A tryptophan on one of the target's helices stood at the heart of this site, with small alanines beside it and acidic residues along the rim. The target was an N-acetyltransferase from Flavobacteriales, possibly a single domain of it, and the binder was an antibody Fv. All structures and binding effects described here were computed, and none was measured.

Target sequence: MEFVKTDDGKRGSVQLMDGTTEAGAMNYTWAGSDKIIIDHTHVNENYKGQGIGKQILENIIAWLRADNIKVMPLCPFAKAQFDKNADFRDVLM

Starting antibody: VH: QVQLKESGPGLVQPSQTLSLTCTVSGFSLRLDGVNWVRQATGRGLEWMGGVRRNGKTDYNSALKSRLTITRDTSKSQVFLKMHSLQSEDTATYYCARLVFSFRAPTKIMDAWGQGTTVTVSS VL: DIQMTQSPASLSASLGETVTIECRASEDIDKGLAWYQQKPGKSPQLLIYNADLLETGVPSRFSGSGSGTQYSLKINSLQSEDVASYFCQHSLNLPYTFGGGTKLELK

Backbone model:
């Protein structure tokens, strides 16, 4: 599976692709030059139970650390992951 | 299509200030950074410094006292100024895009300009 | 600063041979290593990053390996267009530093 990022300067998405099939995605919106809001998480029904959402979030967190970007996890899935994983919290707004 | 192009004087005299411009297209300086790297003829590459997507600058400590990197995001340009030039500063100067690759995940320099040669006359 | 030691400094090989270029870091760089190809008169081009990941468009005859302080670039079945200088670069921390280069020529 392979990560694909799209970003138009206002909104972006990080997808995890299995060939041409989307296994899942997280969508975000820029809230200034150094802040994003994760506002949606989707996991394909055929890929549930495989940790797809967590894998995508871990990859986003690596990006946020590398670029000194802070995040507000508005979507319930992302919010729950930050609540469960203290070591993710350094990128919180 | 990502492109970077360096421009500036080809010949400068010792003790003068070098001014170079990197003009970019196919990406936004608000989303990706730019590094400056130089190469003396027949020698290795030296990272000089760069500007991050957030505008923060980083410098090689060996050059920091005489090097300034700035940018104009609206013009898609990054600038290099270096004072007190000496013959050892004769080199080809490159700018390169600094981008986050989600595959690794890590930062990489995935696109380079063609380079501009600067000769410091003796 | 992390020092990168590259060997050999120059290499002659025949078409179709397999060649290996070595790169050693002065401390553990945790696979934070890139390889660049610079053809005569041209700018460097990224070949490999994170020690073993091929950049898009790079032929599969190129491969990277290594961990810790020791890394290698391998070219299988050497082609005439592979005549170039090759540089390793660490990206663990600042400053980024490069190996001294390996000049590859055909016999």
């Amino acid at each position: 599976m392979e990560f694909v990022k799209t970003d138009d300067g206002k909104r972006g998405s990080v997808q995890l692709m299995d060939g041409t099939t989307e296994a899942g995605a997280m969508n975000y919106t820029w809230a200034g030059s150094d802040k994003i809001i994760i506002d949606h998480t989707h996991v394909n029904e055929n890929y549930k139970g495989q940790g797809i959402g967590k894998q995508i979030l871990e990859n986003i967190i690596a990006w946020l650390r590398a670029d000194n970007i802070k995040v507000m996890p508005l979507c319930p899935f992302a919010k729950a992951q930050f609540d469960k994983n203290a070591d993710f919290r350094d990128v919180l707004m | 299509q990502v492109q970077l192009k360096e421009s500036g004087p080809g010949l400068v005299q010792p003790s003068q200030t070098l001014s170079l411009t990197c003009t970019v297209s196919g990406f936004s300086l608000r989303l990706d950074g730019v590094n400056w790297v130089r190469q003396a003829t027949g020698r290795g590459l030296e990272w000089m410094g760069g500007v991050r997507r957030n505008g923060k600058t980083d410098y090689n400590s060996a050059l920091k006292s005489r090097l300034t990197i700035t940018r104009d995001t609206s013009k898609s340009q990054v600038f290099l100024k270096m004072h007190s030039l000496q013959s050892e500063d004769t080199a080809t100067y490159y700018c390169a895009r600094l981008v986050f690759s989600f595959r690794a995940p890590t930062k990489i320099m995935d696109a380079w300009g063609q380079g501009t040669t600067v000769t410091v006359s003796s | 600063d992390i020092q990168m030691t590259q060997s050999p400094a120059s290499l002659s090989a025949s078409l179709g041979e397999t060649v290996t270029i070595e790169c050693r870091a002065s401390e553990d760089i945790d696979k934070g290593l890139a390889w660049y190809q610079q053809k005569p008169g041209k700018s460097p081009q990224l070949l490999i990053y994170n020690a073993d990941l091929l950049e898009t468009g790079v032929p599969s005859r190129f491969s990277g390996s290594g961990s810790g302080t020791q890394y290698s670039l391998k070219i299988n079945s050497l082609q005439s267009e592979d005549v170039a200088s090759y540089f390793c670069q660490h990206s663990l921390n600042l400053p980024y530093t490069f190996g001294g280069g390996t000049k590859l020529e055909l016999k």

Numbering runs sequentially along each chain. Antibody residues are marked HC (heavy chain) or LC (light chain), and unmarked residues belong to the target. Each mutant was made from, and compared with, the best design so far, called the template.

In the starting model, CDR-H3 lay against that tryptophan, Trp63. HC Phe100 covered Ala62, Trp63 and Ala66, while HC Phe102 reached Lys5, Val14, Asn59 and Trp63. HC Pro105 touched Ala62, and HC Lys107 formed a salt bridge with Asp67. HC Leu31 of CDR-H1 and HC Arg53 of CDR-H2 met Trp30 on a target strand.

## Mutant 1

Changing HC proline 105 to aspartate left predicted affinity about the same. The aspartate rested against Ala62, as the proline had. This CDR-H3 position apparently tolerated a small charged side chain but gained nothing from it, so proline stayed.

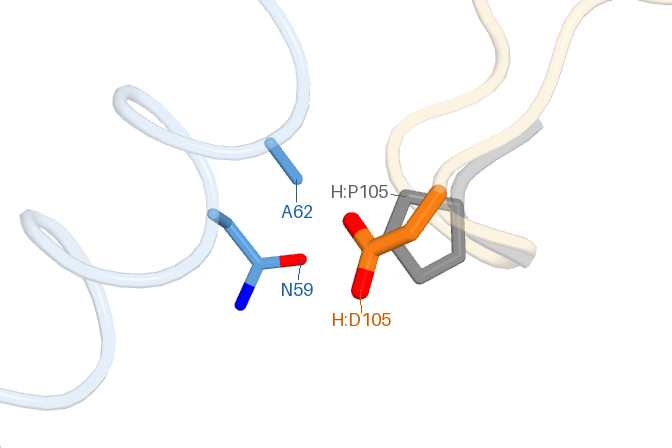
HC proline 105 to aspartate near Asn59 and Ala62, with the old side chain in gray, the new one in orange and target residues in blue. Dashes in these pictures mark polar contacts in a single prediction; the text goes by what most predictions agree on, which may be fewer bonds.

## Mutant 2

With HC phenylalanine 100 changed to methionine, the mutant scored far below the template. The ring had lain across Ala62, Trp63 and Ala66, whereas the methionine version could not be placed reliably on the target. A flexible chain, although hydrophobic, was probably a poor substitute for a flat ring against this helix.

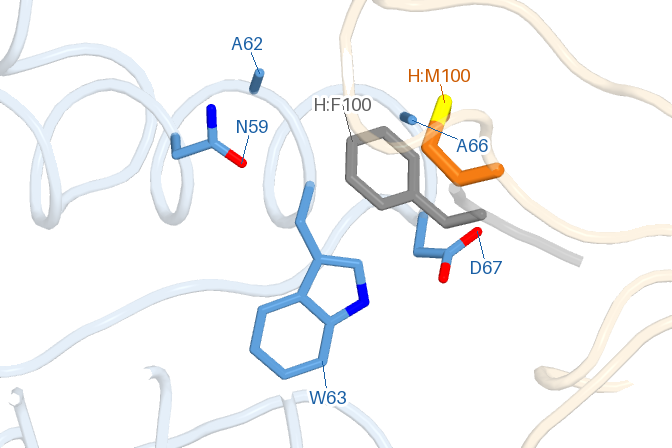
HC phenylalanine 100 to methionine, overlaid on the template's pose, with Ala62, Trp63 and Ala66.

## Mutant 3

LC leucine 53 to phenylalanine ranked higher and became the template. Neither side chain at this CDR-L2 position made lasting contact with the target. Elsewhere, HC Arg103 gained a salt bridge with Glu2. The benefit may have been indirect, but the contacts did not show how it arose.

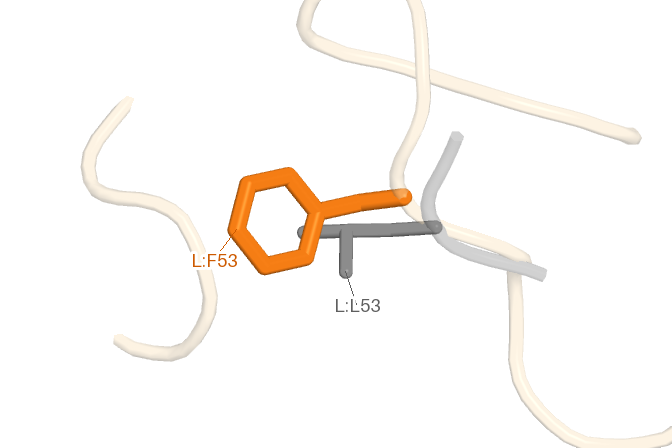
LC leucine 53 to phenylalanine, with no target residue near enough to be drawn.

## Mutant 4

Predicted affinity decreased sharply when HC asparagine 54, in CDR-H2, was mutated to tyrosine. The asparagine had hydrogen bonded to Asp34, while the tyrosine leaned on Ser33 instead. Neighboring HC Arg53 lost its salt bridge with Asp34 and its contact with Ile69, and HC Leu31 left Gly9. The bulky ring seemed to disturb a polar arrangement that suited the smaller amide.

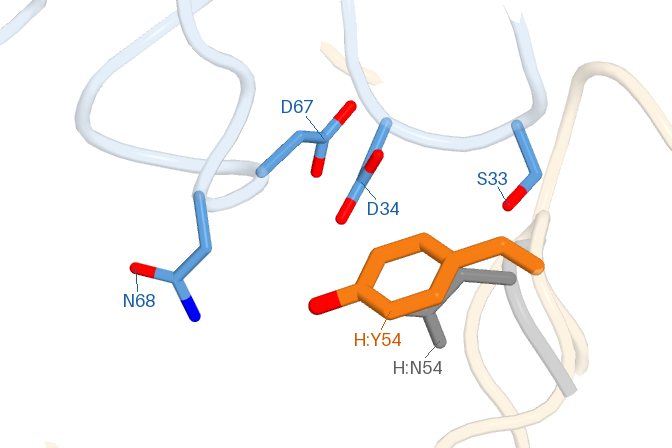
HC asparagine 54 to tyrosine beside Ser33 and Asp34.

## Mutant 5

The mutation of HC arginine 53 to methionine scored below the template. Arginine had packed against Trp30 and Ile69, hydrogen bonded to the Ser33 backbone and paired with Asp34. Methionine kept Trp30 and touched Trp63 and Asp67, but could make neither polar bond. HC Leu31 also lost Gly9. Packing alone apparently could not replace a positive charge on this acidic rim.

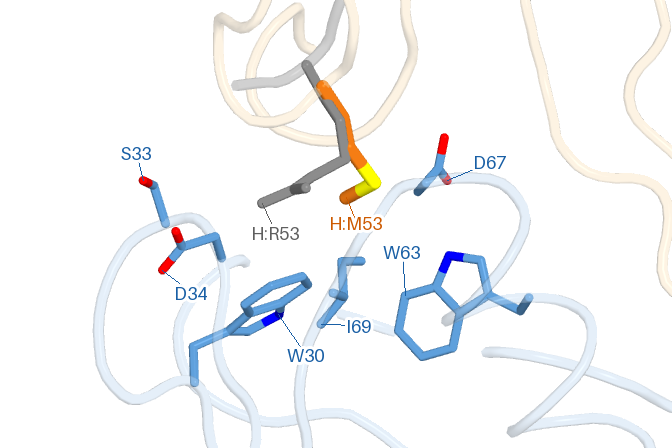
HC arginine 53 to methionine among Trp30, Ser33, Asp34, Trp63, Asp67 and Ile69.

## Mutant 6

HC phenylalanine 100 to glutamine ranked far lower. The ring's contacts with Ala62, Trp63 and Ala66 gave way to an uncertain binding geometry. A polar amide was likely ill suited to this nonpolar patch.

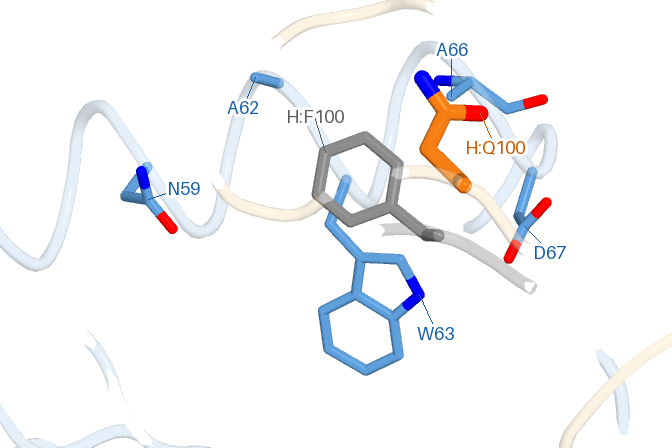
HC phenylalanine 100 to glutamine, superimposed on the template's pose, near Ala62, Trp63 and Ala66.

## Mutant 7

Mutating HC proline 105 to phenylalanine brought a large decrease in predicted affinity. The ring left Ala62 for Phe3 and Asn59, and the salt bridge between HC Arg103 and Glu2 disappeared. Phenylalanine may have been too large to settle where proline had sat.

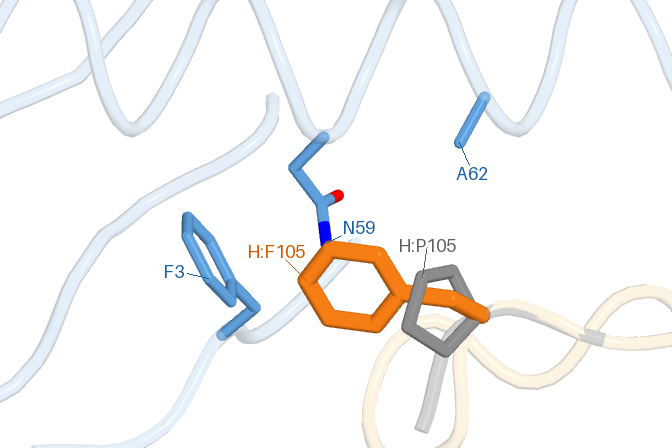
HC proline 105 to phenylalanine with Phe3, Asn59 and Ala62.

## Mutant 8

The mutant carrying HC lysine 107 to tyrosine ranked lower than the template. Tyrosine kept the contact with Ala66 but exchanged the salt bridge to Asp67 for a hydrogen bond. HC Arg53 now paired with Asp67, HC Arg52 bonded to the Ala66 backbone and HC Phe102 reached Ile60, while HC Arg103 lost Glu2. These gains fell short, which suggested that a charge at position 107 was worth more.

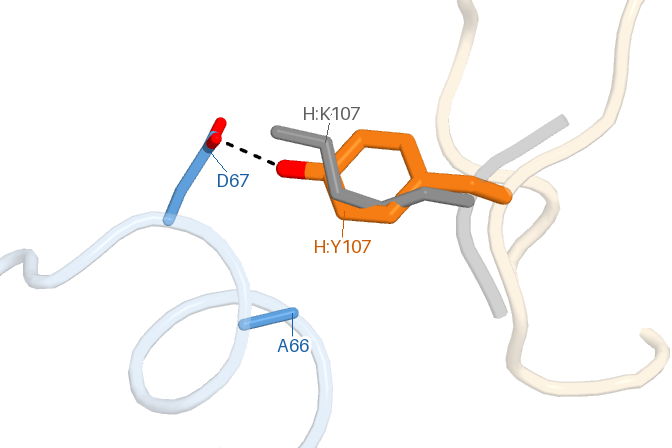
HC lysine 107 to tyrosine next to Ala66 and Asp67.

## Mutant 9

Predicted affinity increased with HC proline 105 to leucine, and this mutant became the template. Leucine held on to Ala62 and extended to Asn59. It plausibly covered more of the helix than proline or aspartate, without the rigid bulk of phenylalanine. The gain came even though HC Leu31 lost Gly9, HC Phe102 lost a backbone hydrogen bond to Asn59, and HC Arg103 parted from Glu2.

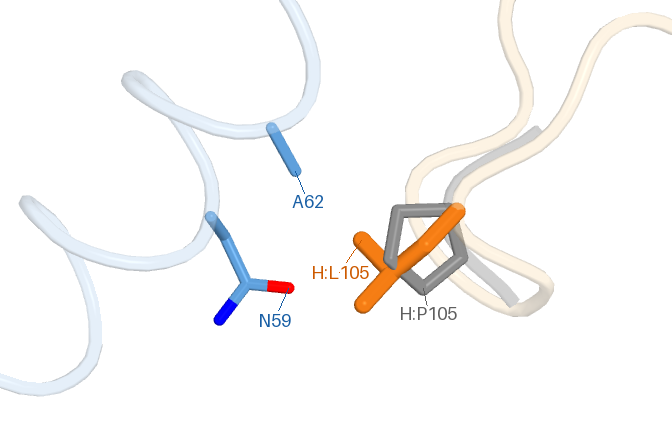
HC proline 105 to leucine against Asn59 and Ala62.

## Mutant 10

HC phenylalanine 100 to tyrosine scored far below the template. The ring still met Ala62, Trp63 and Ala66. HC Phe102 lost Phe3 but regained its backbone bond to Asn59, HC Lys107 left Ala66, and HC Leu31 returned to Gly9. These shifts hardly explained so large a drop. The added hydroxyl may have been crowded, or buried without a partner.

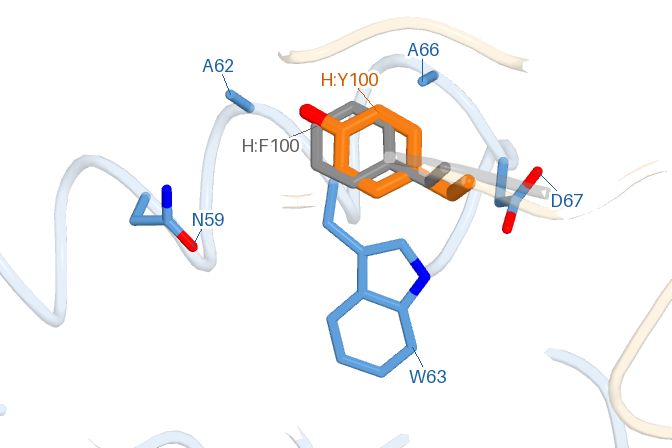
HC phenylalanine 100 to tyrosine over Ala62, Trp63 and Ala66.

## Mutant 11

Changing HC arginine 53 to proline decreased predicted affinity. Proline touched only Asp67, giving up the packing on Trp30 and Ile69 and the bonds to Ser33 and Asp34. As with methionine, the missing charged tip was a likely cause, and proline also lacked the reach.

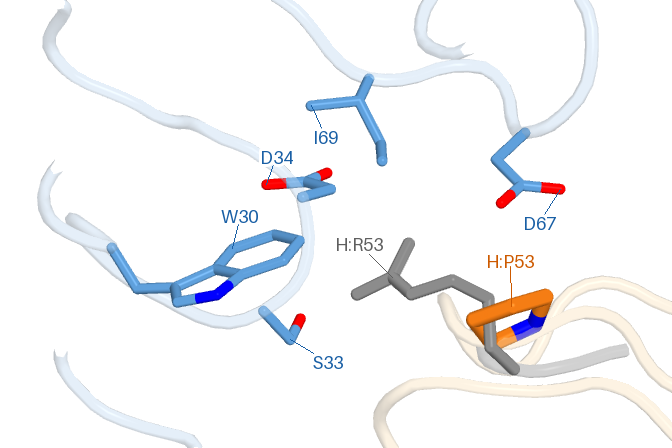
HC arginine 53 to proline with Trp30, Ser33, Asp34, Asp67 and Ile69.

## Mutant 12

When HC phenylalanine 102 was mutated to leucine, the design ranked lower. Leucine retained Phe3, Lys5 and Asn59 but no longer met Val14 or Trp63. The larger ring seemed necessary to span the hydrophobic space between the target's strands and its helix.

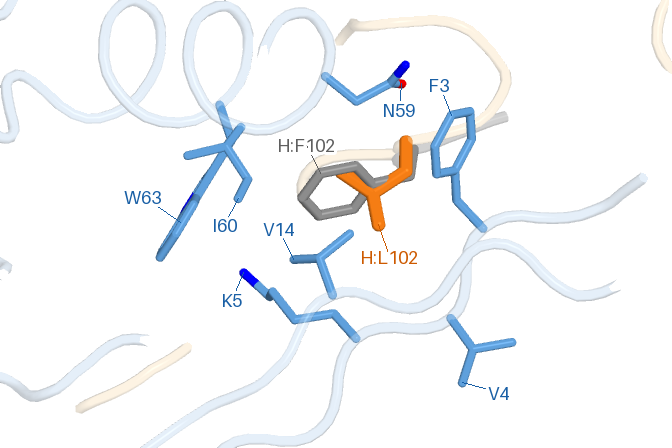
HC phenylalanine 102 to leucine amid Phe3, Lys5, Val14, Asn59 and Trp63.

## Mutant 13

A steep decrease in predicted affinity followed the mutation of HC phenylalanine 100 to valine. No dependable model of the complex emerged. The short, branched side chain presumably could not cover Ala62, Trp63 and Ala66 as the ring had.

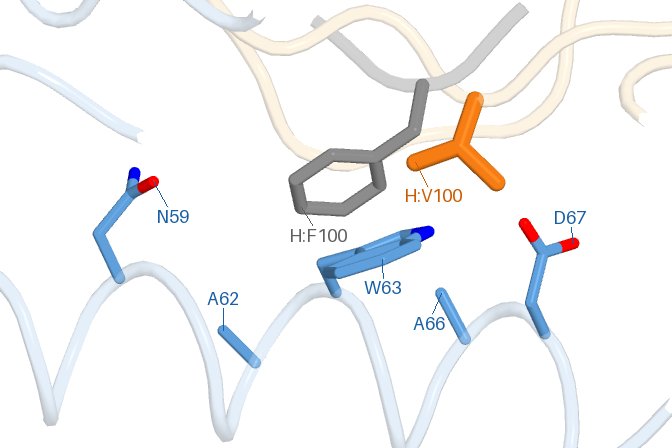
HC phenylalanine 100 to valine, placed on the template's pose, with Ala62, Trp63 and Ala66.

## Mutant 14

HC arginine 103 to asparagine scored above the template and was carried forward. The arginine had by then no persistent target contact, whereas asparagine packed against Phe3 and hydrogen bonded to its backbone. HC Phe102 recovered its backbone bond to Asn59 and added Ile60, although HC Lys107 left Ala66. A short amide probably suited the strand's exposed backbone and helped seat the loop.

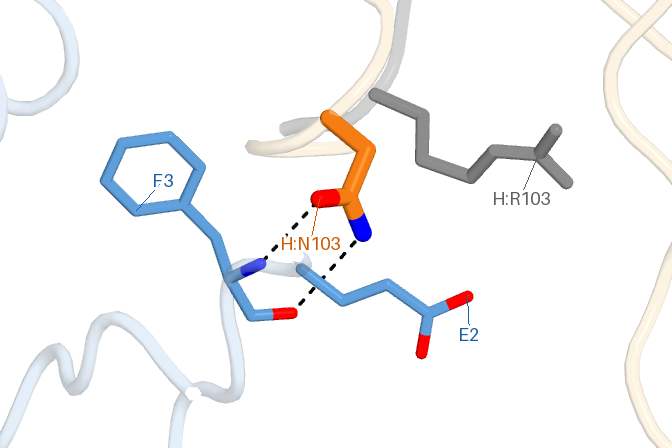
HC arginine 103 to asparagine beside Glu2 and Phe3.

## Mutant 15

With HC phenylalanine 100 to leucine, the mutant ranked far lower. Its position on the target was uncertain, so no contacts could be assigned in place of those with Ala62, Trp63 and Ala66. Together with methionine and valine, leucine suggested that hydrophobicity without the ring was insufficient.

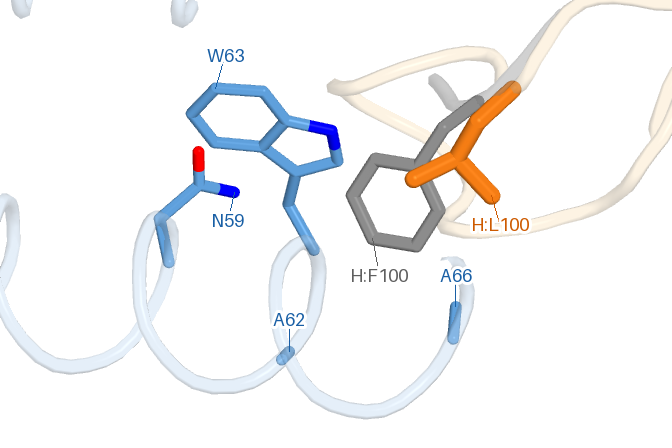
HC phenylalanine 100 to leucine, overlaid on the template's pose, near Ala62, Trp63 and Ala66.

## Mutant 16

HC arginine 53 to asparagine decreased predicted affinity. Asparagine only grazed Asp67, and the interactions with Trp30, Ser33, Asp34 and Ile69 were gone. Polarity without length or charge did not appear to be enough.

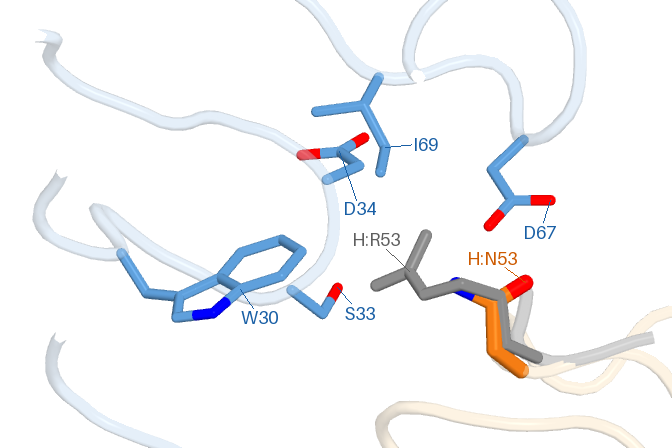
HC arginine 53 to asparagine with Trp30, Ser33, Asp34, Asp67 and Ile69.

## The final design

The best design was mutant 14, which combined LC leucine 53 to phenylalanine, HC proline 105 to leucine and HC arginine 103 to asparagine. It ranked far higher than the starting antibody, and its interface was modelled with confidence.

Final antibody: VH: QVQLKESGPGLVQPSQTLSLTCTVSGFSLRLDGVNWVRQATGRGLEWMGGVRRNGKTDYNSALKSRLTITRDTSKSQVFLKMHSLQSEDTATYYCARLVFSFNALTKIMDAWGQGTTVTVSS VL: DIQMTQSPASLSASLGETVTIECRASEDIDKGLAWYQQKPGKSPQLLIYNADFLETGVPSRFSGSGSGTQYSLKINSLQSEDVASYFCQHSLNLPYTFGGGTKLELK

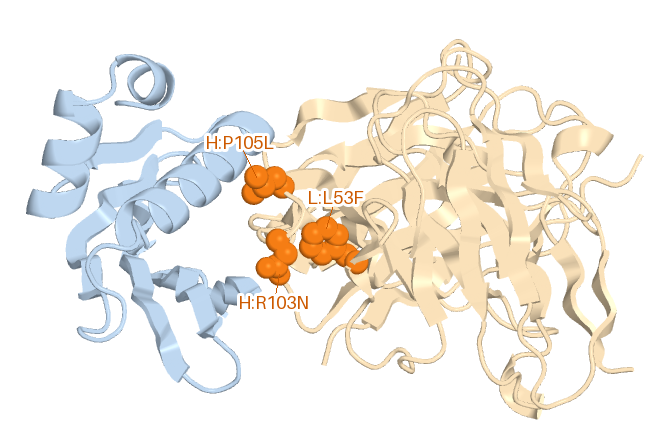
The whole final complex, with the target in pale blue, the antibody in pale orange and side chains that differ from the start as orange spheres.

## What the target wanted

The predictions favored two phenylalanines against Trp63. HC Phe100, which also covered Ala62 and Ala66, was the least forgiving: every replacement tried, even tyrosine, scored far lower. HC Phe102 bridged the helix and the strand residues Phe3 and Val14 better than leucine did.

Around this core, the models preferred a medium-sized aliphatic side chain at HC 105, against Asn59 and Ala62, and a short amide at HC 103, bonding to the Phe3 backbone. On the acidic rim they favored positive charge, with HC Arg53 reaching past Trp30 to Asp34 and HC Lys107 pairing with Asp67, supported by the small, polar HC Asn54. Phenylalanine at LC 53 helped for reasons that remained unclear.

The predictions argued against altering either core ring, removing the charges at HC 53 and HC 107, or placing bulky aromatics at HC 54 and HC 105.